# Sequence changes in a nanobody against the synaptotagmin-15B C2 domain

Target, the C2 domain of human synaptotagmin-15B: CLGRLWFSVEYEQEAERLLVGLIKAQHLQAPSETCSPLVKLYLLPDERRFLQSKTKRKTSNPQFDEHFIFQVSSKTITQRVLKFSVYHVDRQRKHQLLGQVLFPLKNETLVGDCRRVI

Binder, the starting nanobody (VHH), numbered sequentially along the chain shown: QVQLQESGGGLVQAGGSLRLSCTTSGLDLNKYIISWFRQAPGEEREFVGAIIPLANVTDYADSVKGRFTISRDNAKNTFYLQMNSLKTEDTAVYYCAATRYGGFIFGGSGYYWGQGTQVTVSS

Predicted structure:
């Protein structure tokens, strides 16, 4: 078991906004030290723009409770994949990728809380 | 029941190209992500890239972006990893793997794995 990520996803059709709640993660493991995680959120296929959480220091079970907004047309949202890239920030402040969660927005309920287990 | 099998590995000169294949069976591609990983001797398994068939979206590790391309055949049961501009550091056993959407892609449990195919890049 490499970890779990809890998040919520909601799409506001009138405003054409994707609301993403980054709630918490559990059981994260860094390769050689106590984990200090942060999360980058991408809305694929766009690989350049991302939103970033705060870094949580020295915890394998971070409680983020952060919310993010992506502007996404209702006509294209079903072609998008929400990616959470979970990093450890090492003592040299370099980001080491711990894992990723990929959540396609096609055929999913876009209301309420989502739990994803790894 | 779920099976993945890689093929196409071999020896290639630096700067060359190679295409790997991953044939899948027993997968509902509306529910699974197909990923490529690699493992060099003495190193941990490294994510290379993924294709999300439901959305027809690909994603790549920074170390291979621009050089490697993942694609899918018209029959939709075979996935390819096209590797261009190969470097000696690309030498590894390459694995294809499948996991459900929302799974933690980087390594570990929750994947169906192929047997691996060796890629060796000589200088």
């Amino acid at each position: 078991c490499l970890g779990r990520l809890w998040f919520s996803v909601e799409y506001e059709q009138e405003a054409e906004r994707l609301l993403v709640g980054l709630i918490k993660a559990q059981h994260l493991q860094a390769p050689s030290e106590t984990c200090s995680p942060l999360v980058k959120l991408y809305l694929l296929p766009d690989e350049r723009r991302f939103l970033q959480s705060k870094t949580k220091r020295k915890t394998s079970n971070p409680q983020f409770d952060e919310h993010f907004i992506f502007q996404v047309s209702s006509k294209t949202i079903t072609q998008r994949v929400l990616k959470f890239s979970v990093y450890h920030v090492d003592r040299q402040r370099k980001h080491q990728l711990l894992g990723q969660v990929l959540f396609p927005l096609k055929n999913e309920t876009l209301v309420g809380d989502c739990r994803r287990v790894i | 029941q779920v099976q993945l099998q890689e093929s196409g590995g071999g020896l290639v000169q630096a700067g060359g190209s190679l295409r790997l294949s991953c044939t899948t069976s027993g997968l509902d591609l509306n529910k699974y992500i197909i990923s490529w990983f690699r493992q060099a001797p003495g190193e941990e398994r490294e994510f290379v890239g993924a294709i999300i068939p439901l959305a027809n979206v690909t994603d790549y590790a920074d170390s291979v972006k621009g050089r490697f391309t993942i694609s899918r055949d018209n029959a939709k049961n075979t996935f390819y990893l096209q590797m261009n501009s190969l470097k000696t550091e690309d030498t590894a056993v390459y694995y294809c793997a499948a996991t459900r959407y929302g799974g933690f892609i980087f390594g570990g449990s929750g994947y169906y794995w192929g047997q691996g195919t060796q890629v060796t890049v000589s200088s």

Structures and outcomes alike are computed: each comes from a model's in silico assessment of the interface, not from a measurement. Whether any of these nanobodies binds in reality is unknown.

The site centers on a target strand running from L98 to P104, which offers both hydrophobic side chains and an exposed backbone. Around it lie hydrophobic residues L44, V81 and V86 and the charged residues E47, K83 and K106. The chain ends contribute too, with L2 and G3 at one end and I118 at the other.

The starting nanobody meets this surface with all three CDRs. In CDR1, I33 packs against target L102. In CDR2, I52 contacts V81, L102 and P104, L54 contacts K106, V57 contacts L44 and V81, and D59 forms a salt bridge with K83. Framework residue K65 pairs with target E47. In CDR3, the backbones of G102 and I105 hydrogen-bond with those of target L102 and Q100, while Y101, F104 and F106 supply aromatic side chains. Each variant below is compared with the reference, meaning the best design reached so far; at the outset that is the starting nanobody.

## 1. F104S and F106L

Two CDR3 mutations are made together. In the reference, F104 has a broad hydrophobic footprint, packing against target V86, G99, Q100, V101 and I118. Nearby, F106 covers L98 and G99. The first mutation puts a small polar side chain in place of an aromatic one; the second keeps a hydrophobic residue but gives up the ring.

If the reference is edited by F104S and F106L, it is predicted to bind the target less strongly. The model no longer settles on a reliable placement for either new side chain, so there are no new contacts to interpret. A plausible reason is the loss of aromatic surface, but the pair does not show which position matters more. The starting nanobody remains the reference.

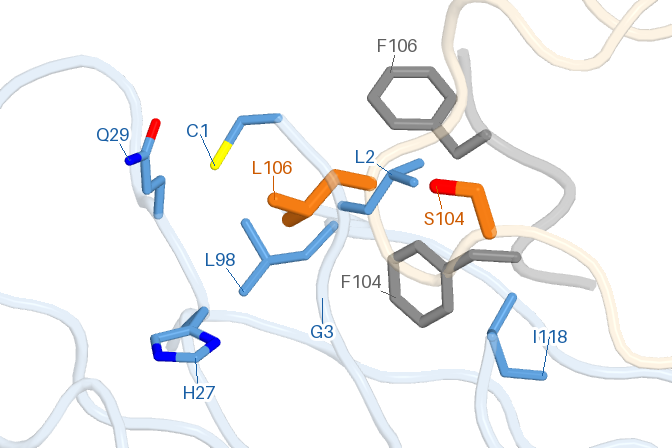
F104S and F106L in close-up, with the old side chains gray, the new ones orange and target residues C1, L2, G3, H27, Q29, L98 and I118 blue. These views use one predicted model apiece and draw its polar contacts as dashes; the description keeps to bonds found in a majority of the models.

## 2. D59W

D59, in CDR2, sits among charges. It forms a salt bridge with target K83 and also packs against K83 and L44, although the like-charged E47 is close by. D59W replaces this small acid with a large, neutral aromatic residue.

According to the prediction, the D59W variant binds the target worse than the reference. W59 has no dependable modeled position. The likely reason is electrostatic: tryptophan cannot replace the negative charge that pairs with K83, and any relief from the nearby E47 does not appear to make up for it. D59 is kept.

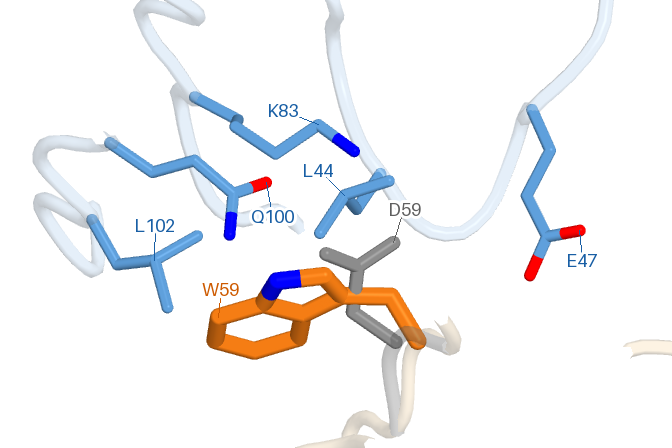
D59W laid onto the earlier design's pose, with target residues L44, E47, K83, Q100 and L102.

## 3. Y101V and G103D

Two more CDR3 positions change at once. Y101 packs against target P104, and G103 comes only marginally near Q100, V101 and L102. Y101V trades a large aromatic side chain for a compact aliphatic one, while G103D introduces a negative charge where there was no side chain.

All told, the Y101V and G103D variant is predicted to bind the target much more strongly. Yet the listed contacts hardly move: V101 still packs against P104, and D103 remains at the edge of the same three target residues. The contacts therefore do not explain the size of the gain, nor can it be divided between the two mutations. Both are carried forward, and this variant becomes the reference.

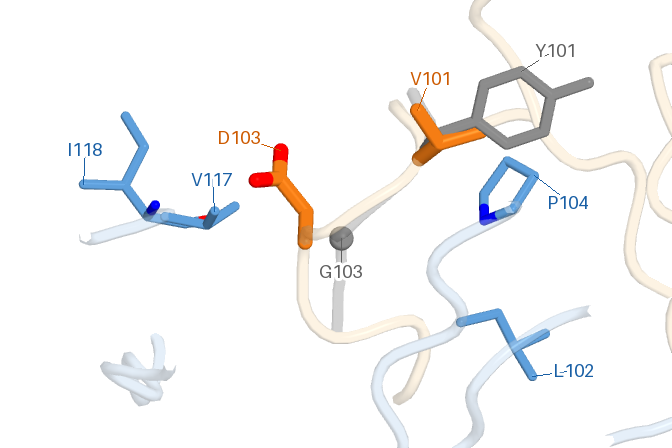
Y101V and G103D in close-up, with target residues L102, P104, V117 and I118.

## 4. A50W and T58L

This variant alters two CDR2 residues that have only light contact with the target. A50 lies near L102, and T58 lies near L44 and E47. A50W is a drastic increase in size; T58L exchanges a small polar side chain for a larger hydrophobic one.

Carrying A50W and T58L, the binder is probably a much weaker binder than the reference, by the model's estimate. Neither W50 nor L58 is placed with confidence. The added bulk, greatest at position 50, may be hard to accommodate against the target, but the paired design leaves the responsibility open. Both mutations are dropped.

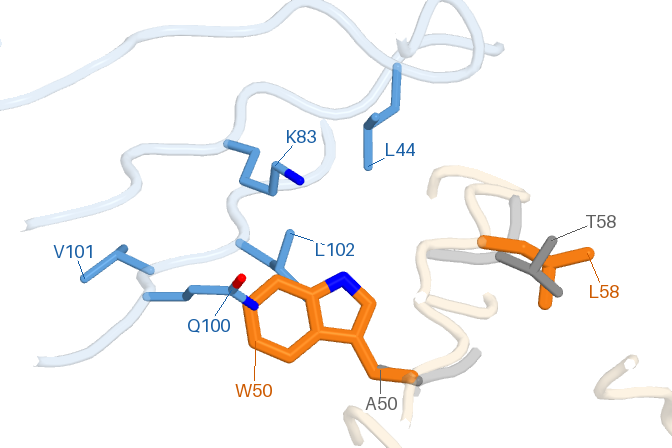
A50W and T58L laid onto the earlier design's pose, with target residues L44, K83, Q100, V101 and L102.

## 5. L54V and S109R

L54, in CDR2, packs against target P104 and K106. S109, late in CDR3, has only a slight contact with L2. L54V shortens a hydrophobic side chain, and S109R adds a long, positively charged one.

Where L54V and S109R are made, this binder's predicted affinity slips. V54 keeps P104 but loses K106, while R109 gains packing against L2. Elsewhere, F104 gives up contacts with target R4 and L5. Valine's shorter reach fits the loss at K106, but the decline cannot be assigned to either mutation. The reference does not change.

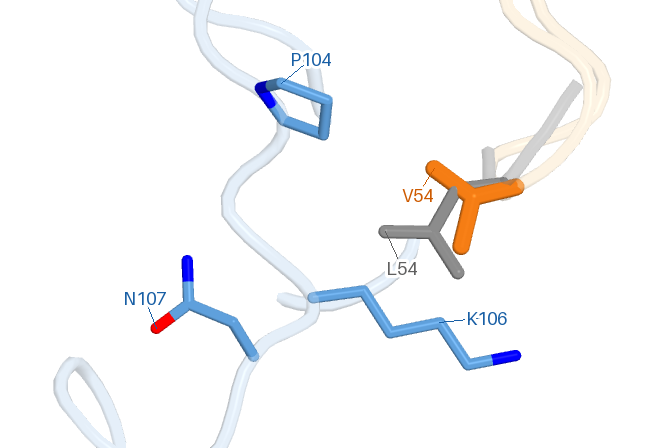
L54V in close-up, with target residues P104, K106 and N107.

## 6. D103L

D103, introduced with Y101V, is tested here alone. Its contact with target Q100, V101 and L102 is slight. D103L replaces the charged side chain with a hydrophobic one of moderate size.

If the reference is edited by D103L, it is predicted to bind the target far less strongly. This happens even though L103 gains a clear hydrophobic contact with target I118. The contacts do not account for the drop, but they do show that one added greasy contact need not improve the interface as a whole. Because this is a single mutation, the predicted penalty belongs to leucine at position 103. D103 stays.

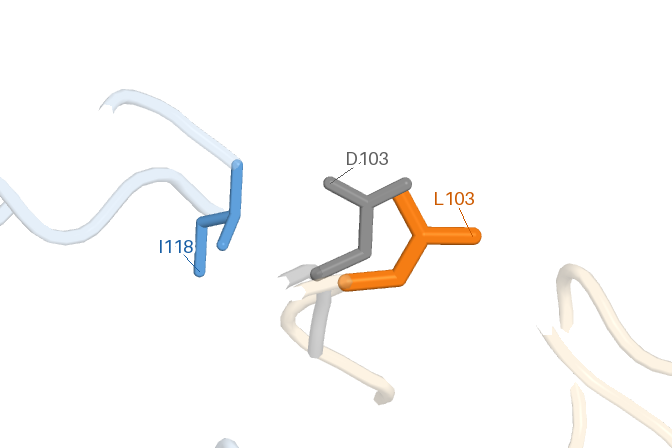
D103L in close-up, with target residue I118.

## 7. F106S

F106 packs against target L98 and G99. F106S removes the aromatic ring and leaves a small polar side chain, so most of that hydrophobic surface disappears.

According to the prediction, the F106S variant binds the target far better than the reference. S106 itself only grazes L98 and G99. Meanwhile, the neighboring F104 gains packing against L98 and releases R4 and L5. One inference is that the smaller residue at 106 leaves F104 freer to use L98. As the only mutation made, F106S accounts for the predicted gain, and it is carried into the new reference.

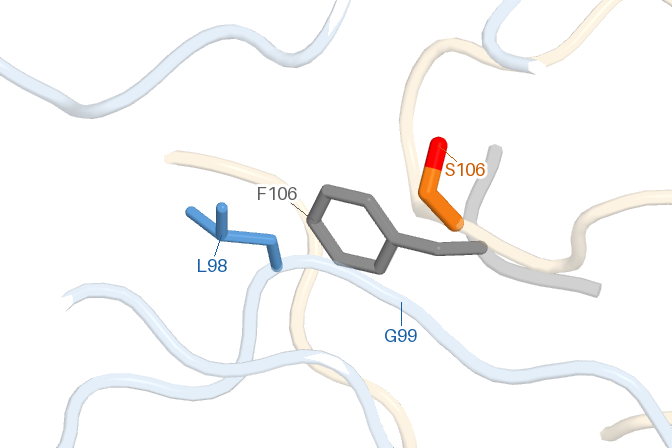
F106S in close-up, with target residues L98 and G99.

## 8. I33V

I33, in CDR1, packs against target L102 near the middle of the site. I33V is a conservative mutation: the side chain remains aliphatic and branched but becomes slightly smaller.

All told, the I33V variant is predicted to bind the target more strongly. V33 retains the contact with L102, and no other contact change is seen. Valine may simply fit this spot a little better, although the contacts do not demonstrate it. I33V joins the reference.

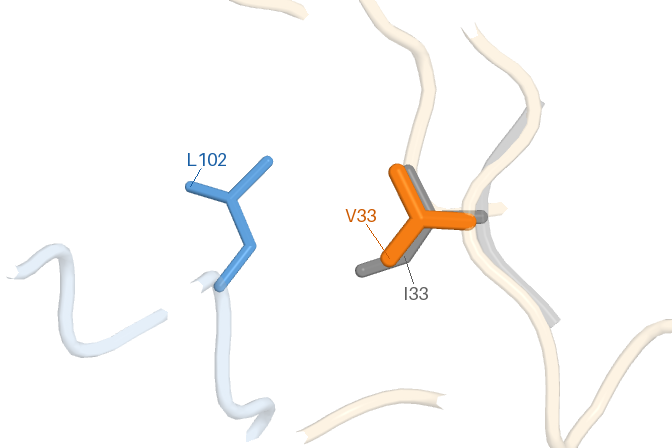
I33V in close-up, with target residue L102.

## 9. S106L

Position 106 is revisited. S106 only skims target L98 and G99, and S106L restores hydrophobic bulk there without an aromatic ring.

Carrying S106L, the binder is probably a weaker binder than the reference, according to the model. L106 nevertheless packs against L97, L98 and G99, and F104 gains a contact with V101. More contact thus accompanies a poorer prediction. With phenylalanine also disfavored here, the likely common factor is hydrophobic bulk at 106. S106 is retained.

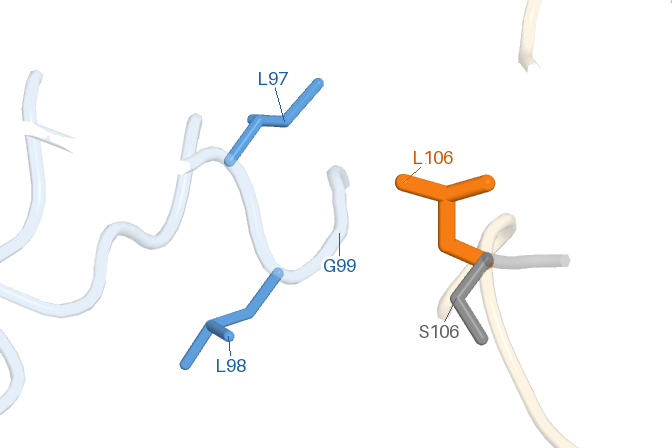
S106L in close-up, with target residues L97, L98 and G99.

## 10. I52V and A55V

Both mutations fall in CDR2. I52 packs against target V81, L102 and P104, whereas A55 is only marginally in contact with V81 and P104. I52V trims one aliphatic side chain, and A55V enlarges another.

Where I52V and A55V are made, this binder's affinity is predicted to be preserved. V52 keeps all three of its predecessor's contacts. V55 now packs against Q79 and K106, and V101 reaches F103. Against this, L54 loses P104 and K106, and the backbone hydrogen bond between G102 and target L102 is no longer seen. These gains and losses may offset one another. With no predicted advantage, the pair is not adopted.

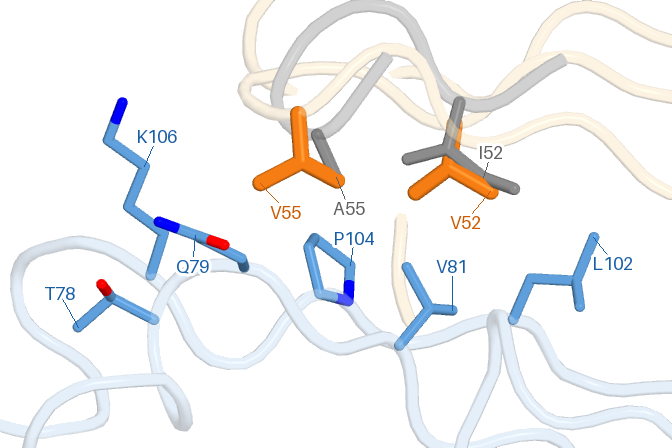
I52V and A55V in close-up, with target residues T78, Q79, V81, L102, P104 and K106.

## 11. D103L and F104V

D103L returns, now alongside a mutation at F104. In the reference, D103 has faint contact with target Q100 and V101, while F104 packs against G3, L28, V86, L98, G99 and Q100. F104V keeps a hydrophobic side chain but removes the ring and much of its size.

If the reference is edited by D103L and F104V, it is predicted to bind the target far less strongly. Neither new side chain has a trustworthy placement. Valine is probably too small to cover what phenylalanine covers, but D103L alone already carried a large predicted penalty, so the share due to F104V is unknown. The reference stands.

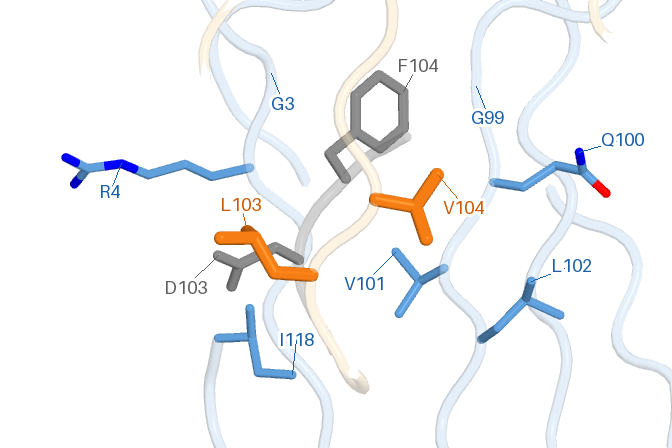
F104V and D103L in close-up, with target residues G3, R4, G99, Q100, V101, L102 and I118.

## 12. V101N and G102F

V101 packs against target P104. Next to it, G102 forms a backbone hydrogen bond with L102. V101N substitutes a polar side chain for an aliphatic one, and G102F puts a large aromatic side chain where there was none.

According to the prediction, the V101N and G102F variant binds the target far worse than the reference. N101 still packs against P104, and F102 finds F103 and R116, but the backbone hydrogen bond at 102 is gone and F104 loses L28. That missing bond is not a sufficient explanation, since the I52V and A55V variant also lacked it without a predicted penalty. The bulk of F102 may be disruptive, though V101N could contribute. Neither mutation is kept.

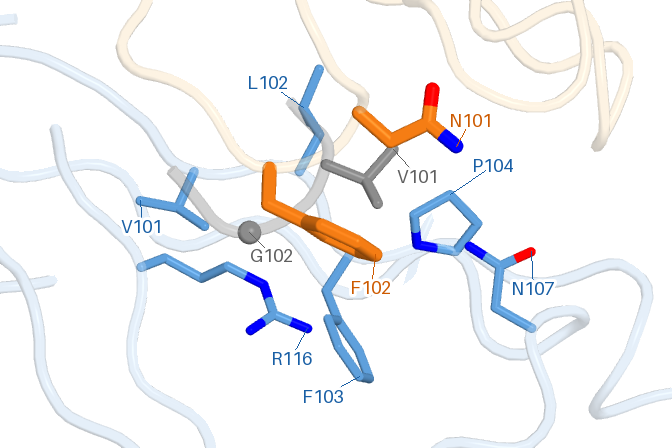
G102F and V101N in close-up, with target residues V101, L102, F103, P104, N107 and R116.

## 13. I52V and D103G

I52V appears again, this time with D103G. I52 contacts target V81, L102 and P104; D103 lies at the fringe of Q100 and V101. D103G removes the charged side chain entirely.

All told, the I52V and D103G variant is predicted to bind the target no differently. V52 preserves the three contacts of I52, and G103 remains near the same two residues. Isoleucine and valine are similar in character, which may be why the exchange at 52 is tolerated. The result also suggests that the charge at 103 is not essential, though a small compensating effect cannot be excluded. The reference is unchanged.

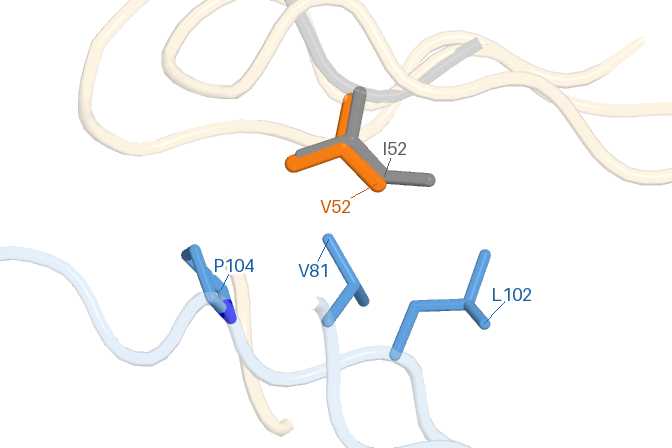
I52V in close-up, with target residues V81, L102 and P104.

## 14. V101N and S106L

This variant joins two mutations already seen in other settings. V101 packs against target P104, and S106 lightly touches L98 and G99. V101N adds polarity, and S106L adds hydrophobic bulk.

Carrying V101N and S106L, the binder is probably a weaker binder than the reference, as modeled. N101 holds its contact with P104, while L106 packs against L98. Since S106L alone was also predicted to weaken binding, its bulk may be enough to explain the result; any effect of V101N stays hidden. Both positions revert.

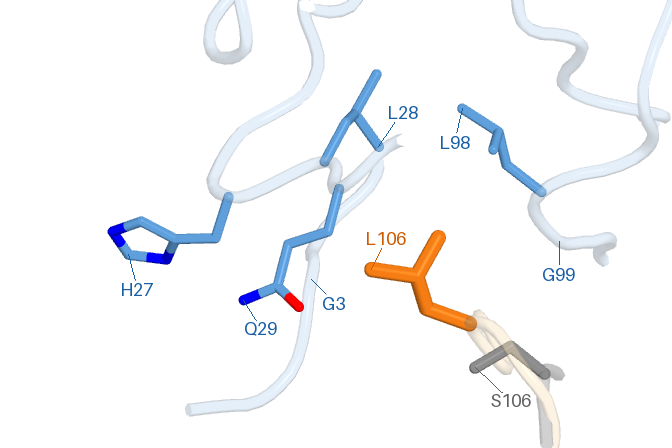
S106L in close-up, with target residues G3, H27, L28, Q29, L98 and G99.

## 15. V101M and I105Y

V101 again starts from its contact with target P104. I105 does two jobs: its backbone hydrogen-bonds with that of Q100, and its side chain packs against Q100 and L102. V101M lengthens a hydrophobic side chain, whereas I105Y introduces a larger aromatic one with a polar hydroxyl.

Where V101M and I105Y are made, this binder's predicted affinity falls sharply. Neither M101 nor Y105 is confidently positioned. Tyrosine's greater size may not suit the place held by isoleucine, but the two effects cannot be separated. V101 and I105 remain.

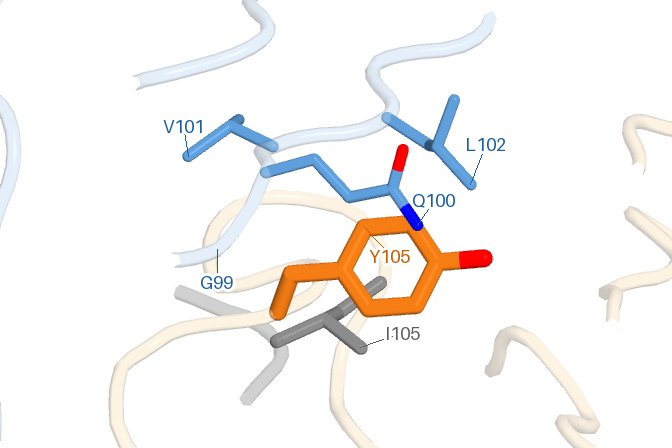
I105Y laid onto the earlier design's pose, with target residues G99, Q100, V101 and L102.

## 16. N30D

N30, in CDR1, has no lasting contact with the target. N30D gives it a negative charge with little change in size.

If the reference is edited by N30D, it is predicted to bind the target just as strongly. D30 gains no steady contact either, so the new charge probably has little nearby to act on. The mutation is not carried forward.

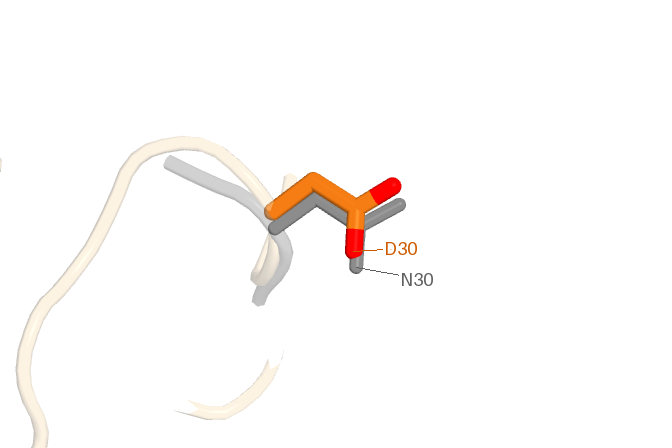
N30D in close-up, with no target residue near enough to be drawn.

## The final design

The best design overall is the reference established by I33V. It differs from the starting nanobody by I33V, Y101V, G103D and F106S, and is predicted to bind far more strongly, with a confidently modeled interface.

Final nanobody: QVQLQESGGGLVQAGGSLRLSCTTSGLDLNKYVISWFRQAPGEEREFVGAIIPLANVTDYADSVKGRFTISRDNAKNTFYLQMNSLKTEDTAVYYCAATRVGDFISGGSGYYWGQGTQVTVSS

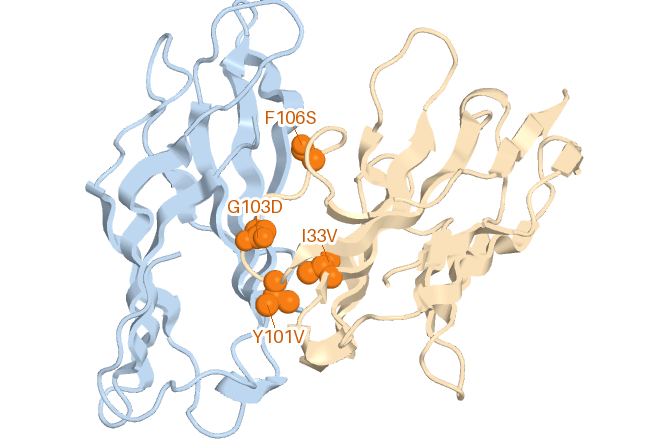
The whole final complex, with the target pale blue, the binder pale orange and the side chains that differ from the start shown as orange spheres.

## What this target wants from a binder

The predictions favor a compact, mainly hydrophobic CDR3 along the target strand from L98 to P104. F104 appears to be its aromatic anchor, reaching G3, L28, V86, L98, G99 and Q100. Serine and valine there both accompanied weaker predictions, though always with a second mutation. Position 106 gives a clearer lesson: small, polar serine is favored over phenylalanine and leucine, even though both make more contact.

Around F104, the predictions favor glycine at 102 and isoleucine at 105, where backbone hydrogen bonds meet L102 and Q100; the evidence against bulkier residues comes only from paired mutations. Valine at 101 suits P104 in the best design, but its own contribution was never isolated. At 103, leucine is best avoided, while aspartate and glycine appear similarly acceptable.

In CDR1 and CDR2, modest aliphatic side chains are favored: valine at 33 against L102, isoleucine or valine at 52 against V81, L102 and P104, and, less certainly, leucine at 54 near P104 and K106. An acid at 59 is worth keeping for its salt bridge with K83. K65 offers the matching pair with E47, though it was never varied. Large additions at 50 and 58 look risky, again from a combined test. The broader lesson is that the predictions reward fit and matched charge over the sheer number of contacts.